A leucine set in a glycine-rich stretch is the landmark of this site on holo-[acyl-carrier-protein] synthase from Bacillales. Around it lie helices and loops that mix arginines and lysines with aromatic side chains. The binder is an antibody Fv. All structures and outcomes here are computed, so each change in binding is a prediction and none has been measured.

Target sequence: MIYGIGIDIQEITQFEEILHRQQDRFLRRIFTDQELSYCSRYNSPAQHLAARWAVKEAFLKAAGTGLRGGYRLADLEVSNLPSGKPELILHGQVREDMERAGVNVYISLSHSGDYAAGQVVLWTTVSVSCPCTG

Starting design: VH: QVQLQQWGAGLLKPSETLSLTCGVYGESISDSYWSWVRQPPGKRLEWIGEIFNGRPLYYHPSLKSRVTISLDMSKNQFSLNLTSVTAADTAVYFCARPLTFSTLGSVPWGQGTLVTVSS VL: DIQMTQSPSFVSASVGDRVTITCRASQGIDDYLAWYQQKPGKAPKLVIYAADILQSGVPSRFSGSGSGTEFTLTISSLQPEDFATYYCQHFYKGYSFGQGTKLEIK

Co-folded model of the target and the binder:
């Protein structure tokens, strides 16, 4: 059953401004070394990073914990399968919480023109316990 | 950039309901978190609660039985209702976007509304 | 709830001085710490985000440091516009503010 759904849209030029400000420690709070390395292969890494940011935001919205979750964005790692298909790898506390809740994560991301978008669907394998006697 | 403007009555009698509205300009109210904060005279800021897409995510435990935060998507506004006020509810009230890692420091605040509850 | 305690509660200083304000959390909050500046009759203004990230438009004389339970805000050379009250705020599994540090001109 669906545990949560989230979507987020990011303006790429805002992200370019962040990259220009040379706040490397800020980027490393948001992205893993693998994400930064992967995106640096492109001529315009900003749109790829903005899309990953949008996925991380979409995850937080889908989880619905608000500020009370305390999850780190770098613990929400976008990785690409050999096929090129993106997936979300969870680390740290968010991984433990999602595993405990039996939640699987499915993502999609894209960028076009001035914008990047990320979508997250959280799906649980844990059946809602119906007190069904039978 | 995003601007917040707030309004509502600033002078109340005990037992009345405090009602404040915050308008969001330059951005859609949807798919973002919004909150109310208050500051009693000479005291620290106190977070009242937060809402996301019409769903309250948090109310301060001491206010939970008296507080309602709500959204109006058509007007791009959100509001605070606090029932059964007393002198202890005298404070400056602010609407704001709460800080998260994902806000990139975009945490606009309303201009503040002094609410005085007469004795 | 995580309690935030600021030290000192009050600083008297002159233009050009270096000022350091400390914030202590009652339990570990990693780097989920922000600093705000508030002037009388105004809403708080974000200065430092995530313990040490300078907010856009804030002068470089402001800096933050720390992690876990102990954090500092430093103003390396005070300017007349820096006299205000400063608050720390955590945003780790909730949020609350410190009691404030009032910075006044000597």
């Amino acid at each position: 059953m669906i545990y949560g759904i989230g979507i987020d849209i990011q303006e790429i030029t805002q992200f370019e401004e962040i990259l220009h400000r040379q706040q490397d420690r800020f980027l490393r709070r948001i992205f893993t070394d693998q994400e930064l390395s992967y995106c640096s292969r492109y001529n315009s890494p900003a749109q790829h990073l903005a899309a990953r940011w949008a996925v991380k935001e979409a995850f937080l919205k889908a989880a619905g914990t608000g500020l009370r979750g305390g999850y780190r964005l770098a613990d929400l790692e976008v990785s690409n399968l050999p096929s090129g298909k993106p997936e979300l790898i969870l680390h740290g506390q968010v991984r433990e919480d999602m595993e405990r809740a039996g939640v699987n994560v499915y993502i999609s991301l894209s960028h076009s023109g001035d914008y990047a978008a990320g979508q997250v669907v959280l799906w649980t394998t844990v059946s809602v316990s119906c007190p069904c006697t039978g | 950039q995003v601007q917040l403007q707030q309004w509502g009555a600033g002078l109340l009698k005990p037992s009345e309901t405090l009602s404040l509205t915050c308008g969001v300009y330059g951005e859609s109210i949807s798919d973002s978190y919004w909150s109310w904060v208050r500051q009693p005279p000479g005291k620290r800021l106190e977070w009242i609660g937060e809402i996301f897409n019409g769903r309250p995510l948090y109310y301060h435990p001491s206010l939970k039985s008296r507080v309602t935060i709500s959204l109006d998507m058509s007007k791009n506004q959100f509001s605070l209702n606090l029932t059964s006020v007393t002198a202890a509810d005298t404070a400056v009230y602010f609407c704001a976007r709460p800080l998260t890692f994902s806000t990139l420091g975009s945490v606009p605040w309303g201009q503040g509304t002094l609410v005085t509850v007469s004795s | 709830d995580i309690q935030m305690t600021q030290s000192p509660s009050f600083v008297s200083a002159s233009v050009g001085d270096r000022v350091t304000i400390t914030c202590r959390a009652s339990q570990g909050i990693d780097d989920y710490l922000a600093w705000y500046q508030q002037k009388p009759g105004k809403a708080p203004k974000l200065v430092i985000y995530a313990a040490d990230i300078l907010q856009s438009g804030v002068p470089s004389r402001f800096s933050g440091s720390g992690s876990g339970t102990e954090f500092t805000l430093t103003i390396s050379s005070l300017q007349p516009e820096d006299f205000a009250t400063y608050y720390c705020q955590h945003f780790y599994k909730g949020y609350s503010f410190g009691q404030g540090t009032k910075l006044e001109i000597k």

Binder residues are marked HC (heavy chain) or LC (light chain), and unmarked residues belong to the target. Numbering runs sequentially along each chain and follows no antibody scheme. Each design is built from, and compared with, the working design, meaning the best so far.

The first swap is HC p.Tyr33Phe in CDR-H1, where the tyrosine rests against Gly66. The design comes out ahead in the prediction and becomes the working design. Phenylalanine keeps Gly66 and also meets Lys61, perhaps because a ring without a hydroxyl settles more easily beside the lysine's hydrocarbon stem.

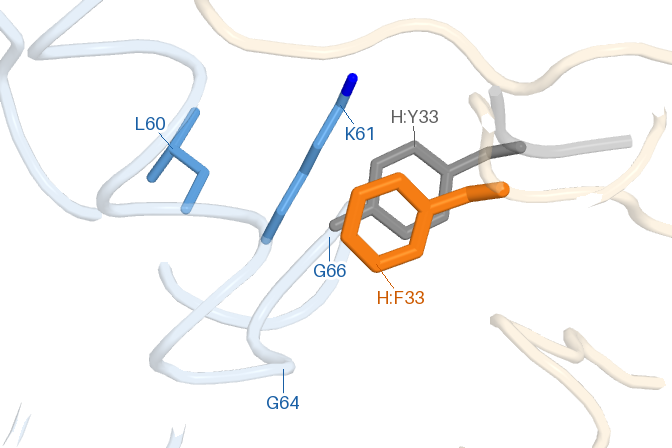
HC p.Tyr33Phe, with the old side chain in gray, the new one in orange, and target Leu60, Lys61, Gly64 and Gly66 in blue. In every panel, a dashed line is a polar contact in that particular model; the text goes by what most predictions agree on, which may be fewer bonds.

In CDR-L2, LC p.Ile53Phe replaces an isoleucine lying against Phe26 and Arg29 on a target helix. The swap is predicted to be beneficial and is kept. The ring holds both contacts and extends to Arg25, while HC Ser102 gains a backbone hydrogen bond to Glu57. A broad, flat side chain probably covers this patch of aromatic ring and arginine stems more fully.

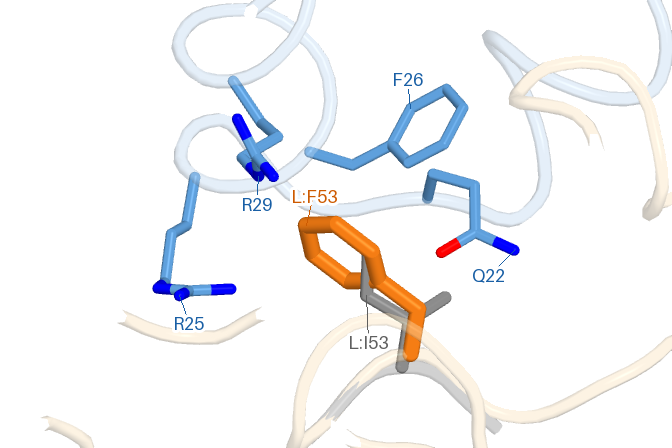
LC p.Ile53Phe beside target Gln22, Arg25, Phe26 and Arg29.

The next design combines HC p.Phe33Ile, LC p.Ala50Pro and LC p.Phe91Leu. Beforehand, HC Phe33 touches Lys61 and Gly66, LC Ala50 in CDR-L2 grazes Arg29, and LC Phe91 in CDR-L3 leans on Leu67. The combination comes out behind in the prediction and is dropped. LC Pro50 sits against Arg29, but HC Ile33 has no lasting contact and LC Leu91 only brushes Leu67 and Gly70. Lost aromatic packing is a plausible cause, though no single swap can be blamed.

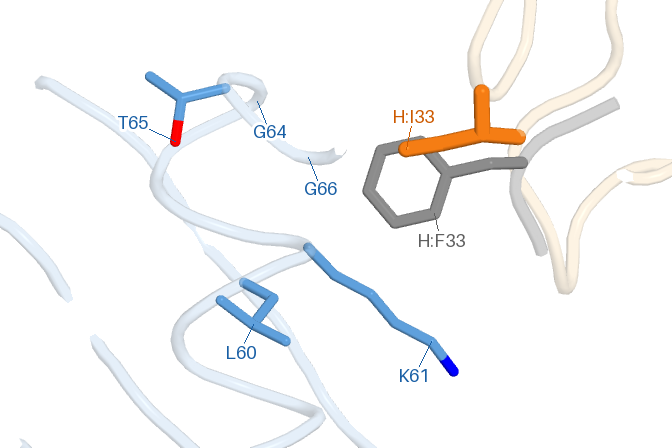
HC p.Phe33Ile with target Leu60, Lys61, Gly64, Thr65 and Gly66.

LC p.Gly94Arg puts a long, charged side chain into CDR-L3, where the glycine lightly touches Arg68. It is predicted to be strongly deleterious, and glycine stays. The new arginine lies close to Arg68, and contacts shift elsewhere, with HC Phe33 losing Lys61. Repulsion between like charges probably adds to the cost of giving up glycine's flexibility.

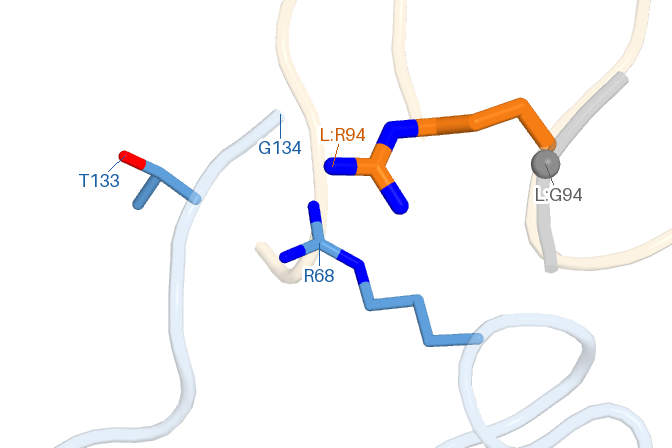
LC p.Gly94Arg with target Arg68, Thr133 and Gly134.

HC p.Asp31Asn, HC p.Asn53Pro and LC p.Tyr32Phe arrive together. HC Asp31 in CDR-H1 has a backbone hydrogen bond to Lys61, and HC Asn53 in CDR-H2 has no stable target contact. LC Tyr32 in CDR-L1 covers Gly70 and Arg72 and hydrogen-bonds to the backbone of Tyr71 and Arg72. In the prediction this design comes out ahead, and all three swaps carry forward.

HC Asn31 keeps the backbone bond, HC Pro53 stays off the target, and LC Phe32 lies across Gly70, Tyr71 and Arg72 without the hydrogen bonds. Elsewhere, HC Arg55 reaches Gly64 and the Tyr3 backbone, and HC Phe101 meets Trp53. The proline may help position HC Arg55, but the credit cannot be divided among the swaps.

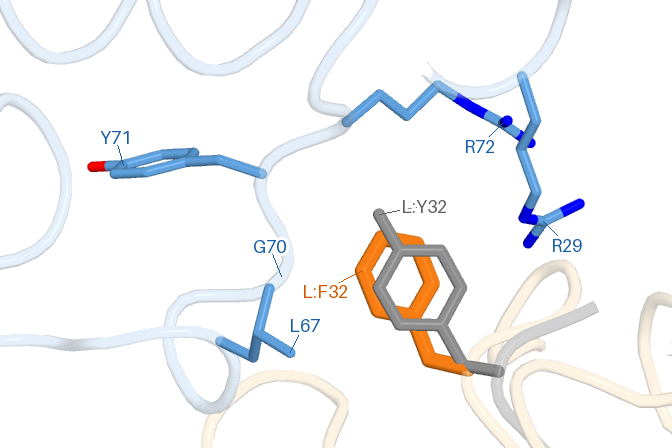
LC p.Tyr32Phe with target Arg29, Leu67, Gly70, Tyl71 and Arg72.

HC p.Gly54Ala adds a methyl group at a CDR-H2 position with no regular target partner. The design falls far behind in the prediction and is discarded. Alanine finds no partner either, so local contacts do not explain the result. HC contacts with Lys61, Trp53 and Glu57 are lost elsewhere, suggesting that the loop needs a backbone shape that glycine adopts more readily.

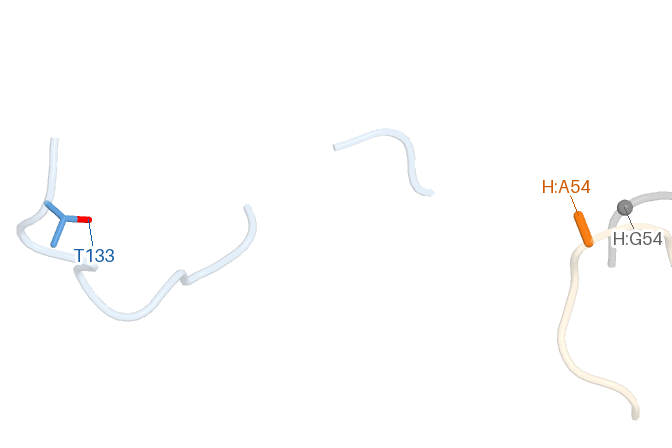
HC p.Gly54Ala with target Thr133.

LC p.Phe32Ile exchanges the ring over Gly70, Tyl71 and Arg72 for a branched side chain. This is predicted to be deleterious, so phenylalanine remains. Isoleucine makes no sustained contact with the target. Hydrophobicity alone seems insufficient where the target loop calls for a ring's reach and flat face.

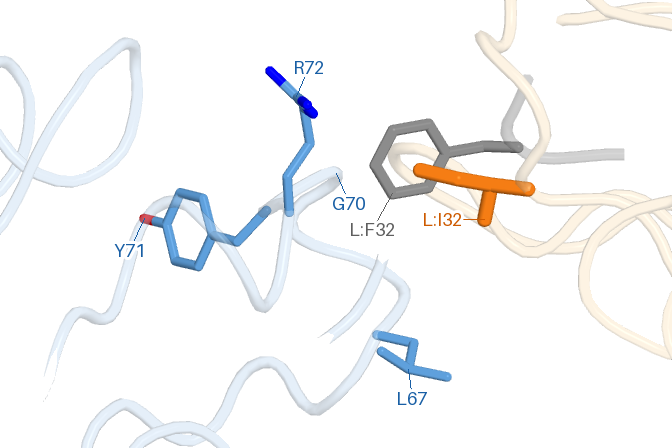
LC p.Phe32Ile with target Leu67, Gly70, Tyr71 and Arg72.

LC p.Phe53Ile restores the starting residue where phenylalanine spans Arg25, Phe26 and Arg29. It comes out behind in the prediction and is not kept. Isoleucine retains Phe26 and Arg29 but loses Arg25, and a new salt bridge from LC Asp52 to Arg29 does not compensate. The ring's wider coverage appears to matter in this background too.

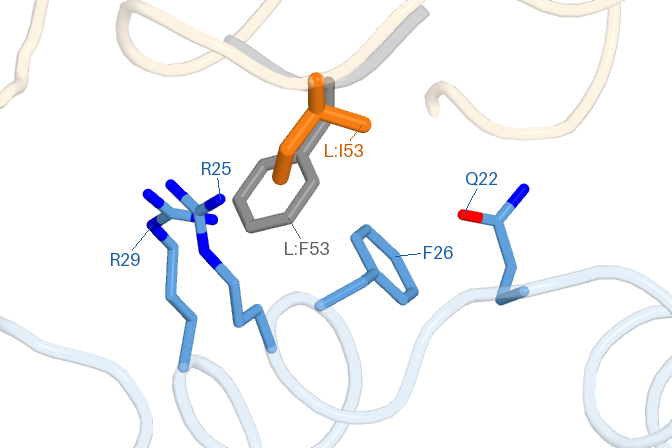
LC p.Phe53Ile beside target Gln22, Arg25, Phe26 and Arg29.

Another design joins LC p.Asp30Glu, LC p.Phe32Pro and LC p.Phe91Ile. The old residues supply, respectively, a CDR-L1 salt bridge to Arg72, packing along Gly70 to Arg72, and contact with Leu67. The set is predicted to be strongly deleterious and is set aside. LC Ile91 still meets Leu67, but LC Glu30 only skims Arg72, LC Pro32 leaves the target, and LC Phe53 loses Arg25 and Arg29. Disruption of CDR-L1 may shift the whole light chain, although the swaps' effects are not separated.

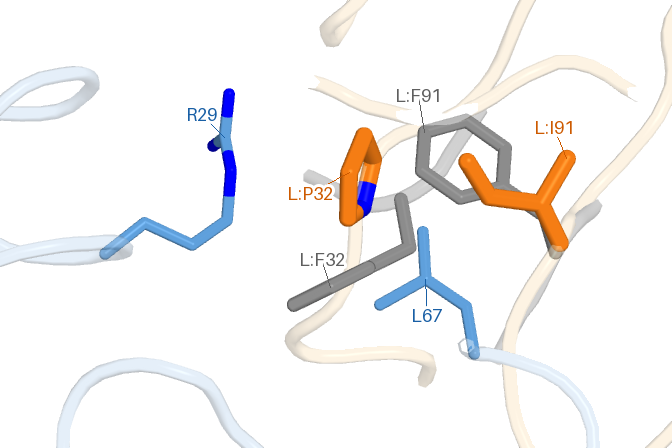
LC p.Phe32Pro and LC p.Phe91Ile with target Arg29 and Leu67, the old binder overlaid on the new pose.

In CDR-L3, LC p.Tyr95Glu places an acid where tyrosine lies against Arg68. The prediction puts this design behind, and tyrosine is retained. Glutamate keeps the contact and forms a salt bridge with Arg68, while HC Ser102 loses its backbone bond to Glu57 and LC Ala50 parts from Arg29. The new charge pair may not repay the cost of stripping water from a carboxylate and removing a ring.

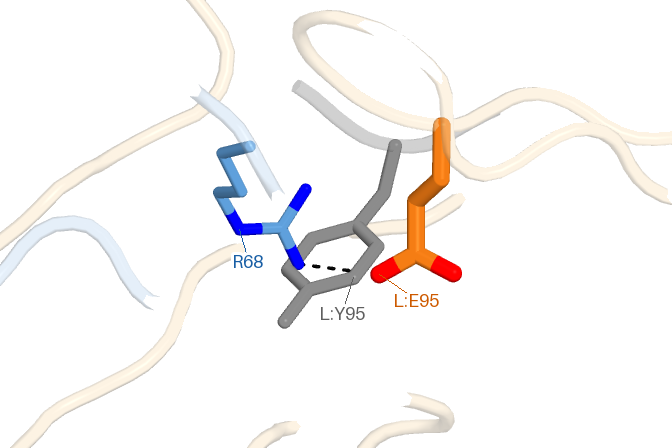
LC p.Tyr95Glu beside target Arg68.

LC p.Asp52Asn turns a CDR-L2 aspartate, salt-bridged to Arg25, into its amide. The swap is predicted to be neutral, and the working design keeps aspartate. Asparagine hydrogen-bonds to Arg25 through both side-chain and backbone interactions, which apparently stand in for the charge pair.

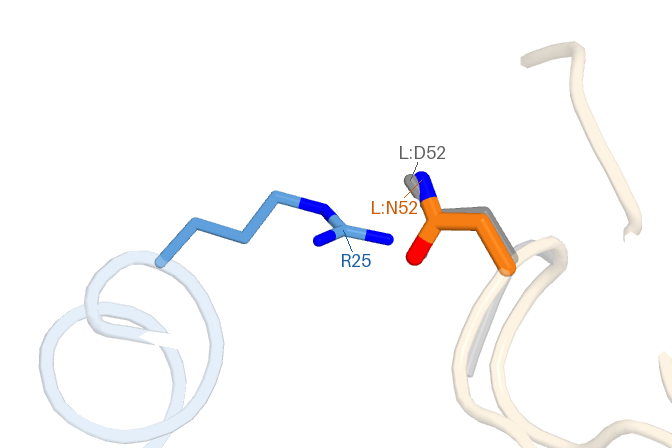
LC p.Asp52Asn beside target Arg25.

LC p.Gly94Ser adds a small polar side chain to the glycine, which in the current working design shares a backbone-to-backbone hydrogen bond with Arg68. The design comes out behind in the prediction and is dropped. Serine loses that bond and only grazes Arg68, suggesting that even a small side chain hinders the close approach of the backbones.

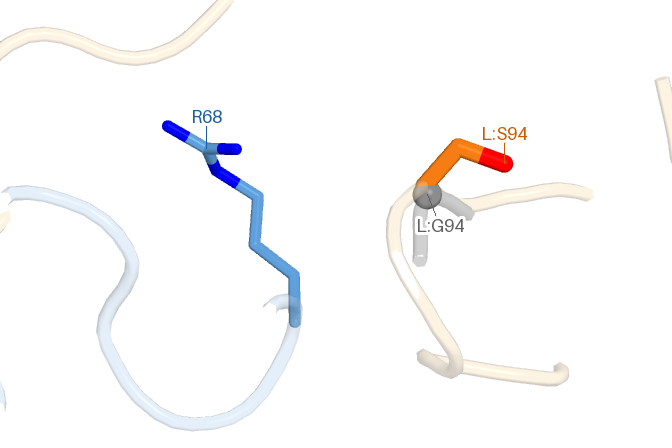
LC p.Gly94Ser with target Arg68.

LC p.Phe53Tyr adds a hydroxyl to the ring that covers Arg25, Phe26 and Arg29. The predicted effect is deleterious, so the swap is left out. Tyrosine rests on Phe26 alone, though LC Asp52 gains a salt bridge to Arg29. The hydroxyl's need for room or water may draw the ring away from the arginine stems.

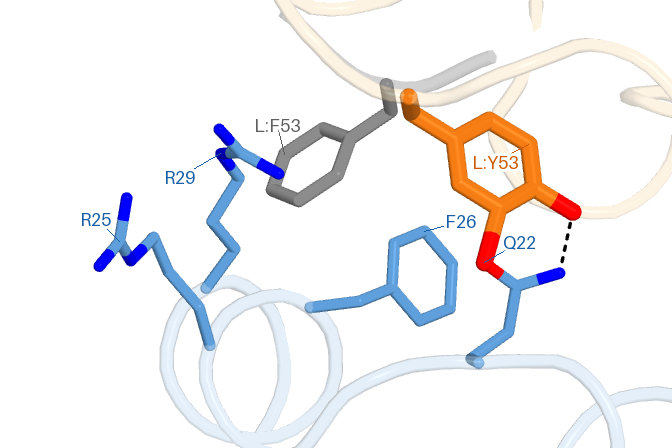
LC p.Phe53Tyr with target Gln22, Arg25, Phe26 and Arg29.

At the same position, LC p.Phe53Asp offers a negative charge in place of the ring's contacts with Arg25, Phe26 and Arg29. This design lands far behind in the prediction, and phenylalanine stays. Aspartate forms a salt bridge with Arg29 but gives up all of the ring's packing. Despite the surrounding arginines, this position seems to depend on nonpolar coverage more than on charge.

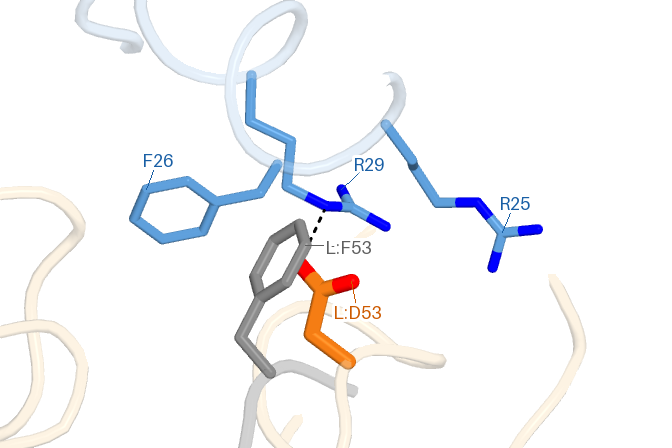
LC p.Phe53Asp with target Arg25, Phe26 and Arg29.

LC p.Gly94Asn brings an amide side chain to the glycine whose backbone pairs with that of Arg68. It is predicted to be deleterious and is not adopted. The backbone bond gives way to a faint contact, and HC Arg55 loses Gly64. As with serine, a polar side chain apparently cannot replace the backbone fit.

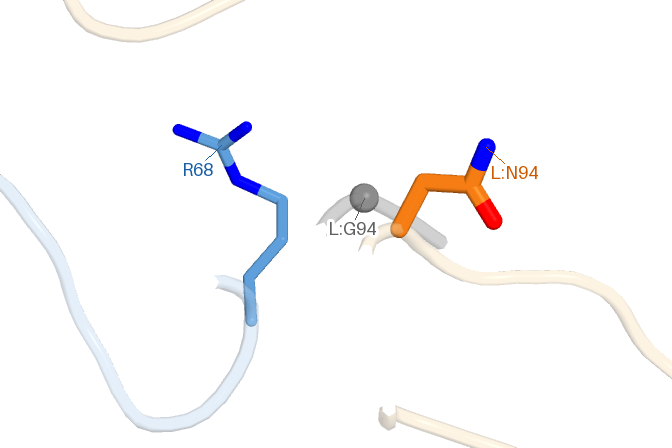
LC p.Gly94Asn with target Arg68.

LC p.Gly94Trp sets a large aromatic group on that same glycine, backbone-bonded to Arg68. The design comes out behind in the prediction, leaving the working design unchanged. Tryptophan scarcely meets Arg68, and HC contacts with Lys61, Trp53 and Glu57 drop away. Since small and large replacements both fall behind, the loss of glycine itself is the likely common cause.

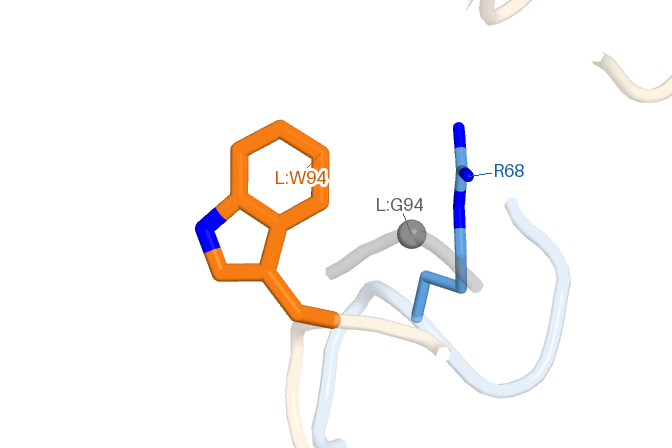
LC p.Gly94Trp with target Arg68.

In CDR-H3, HC p.Phe101Leu replaces a ring that sits among Phe26, Ile30, Trp53 and Leu73, at a residue with a backbone hydrogen bond to Glu57. The swap is predicted to be beneficial and is kept. Leucine retains Trp53 and Leu73, gives up Phe26, Ile30 and the hydrogen bond, and lies against Lys56 and Glu57. Meanwhile LC Ala50 trades its packing against Arg29 for a backbone hydrogen bond, and LC Asp52 gains a salt bridge to that arginine. The smaller side chain may fit this hollow more comfortably and let both chains settle.

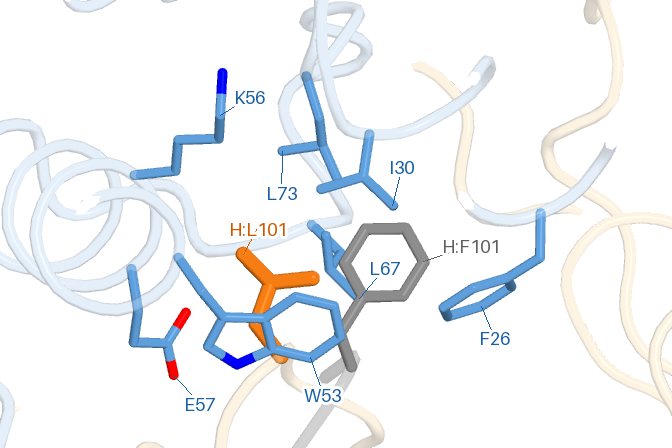
HC p.Phe101Leu with target Phe26, Ile30, Trp53, Lys56, Glu57, Leu67 and Leu73.

This last working design is the best overall and comes out far ahead of the start in the prediction, with a confidently modelled interface. It carries HC p.Asp31Asn, HC p.Tyr33Phe, HC p.Asn53Pro, HC p.Phe101Leu, LC p.Tyr32Phe and LC p.Ile53Phe.

Final design: VH: QVQLQQWGAGLLKPSETLSLTCGVYGESISNSFWSWVRQPPGKRLEWIGEIFPGRPLYYHPSLKSRVTISLDMSKNQFSLNLTSVTAADTAVYFCARPLTLSTLGSVPWGQGTLVTVSS VL: DIQMTQSPSFVSASVGDRVTITCRASQGIDDFLAWYQQKPGKAPKLVIYAADFLQSGVPSRFSGSGSGTEFTLTISSLQPEDFATYYCQHFYKGYSFGQGTKLEIK

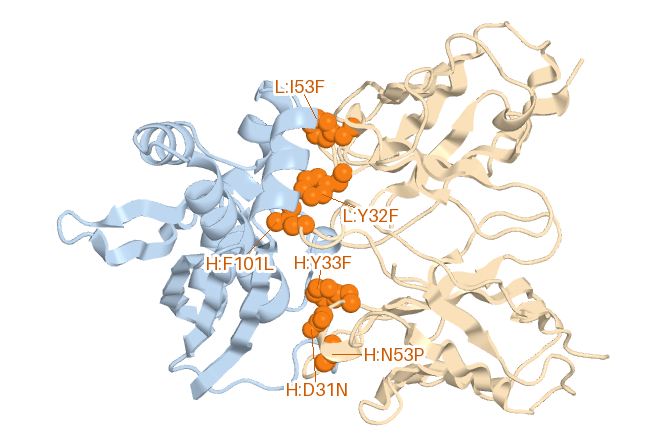
The whole final complex, with the target in pale blue, the binder in pale orange and side chains that differ from the start as orange spheres.

Against this positively charged site, the predictions favor well-fitted nonpolar side chains. They prefer phenylalanine at LC 53 over Arg25, Phe26 and Arg29, phenylalanine at HC 33 beside Lys61 and Gly66, an aromatic ring at LC 32 over Gly70 and Tyr71, and leucine at HC 101 against Trp53 and Leu73. Leu67 is held by HC Leu99 and LC Phe91, neither tested alone, and Arg68 by HC Glu50, HC Tyr58, LC Tyr95 and the CDR-L3 backbone. Aspartates at LC 30, 31 and 52 pair with target arginines, although asparagine does about as well at LC 52. The predictions disfavor trading the rings at LC 53 or LC 95 for acids, even when a salt bridge forms, and they favor leaving the glycines at HC 54 and LC 94 in place.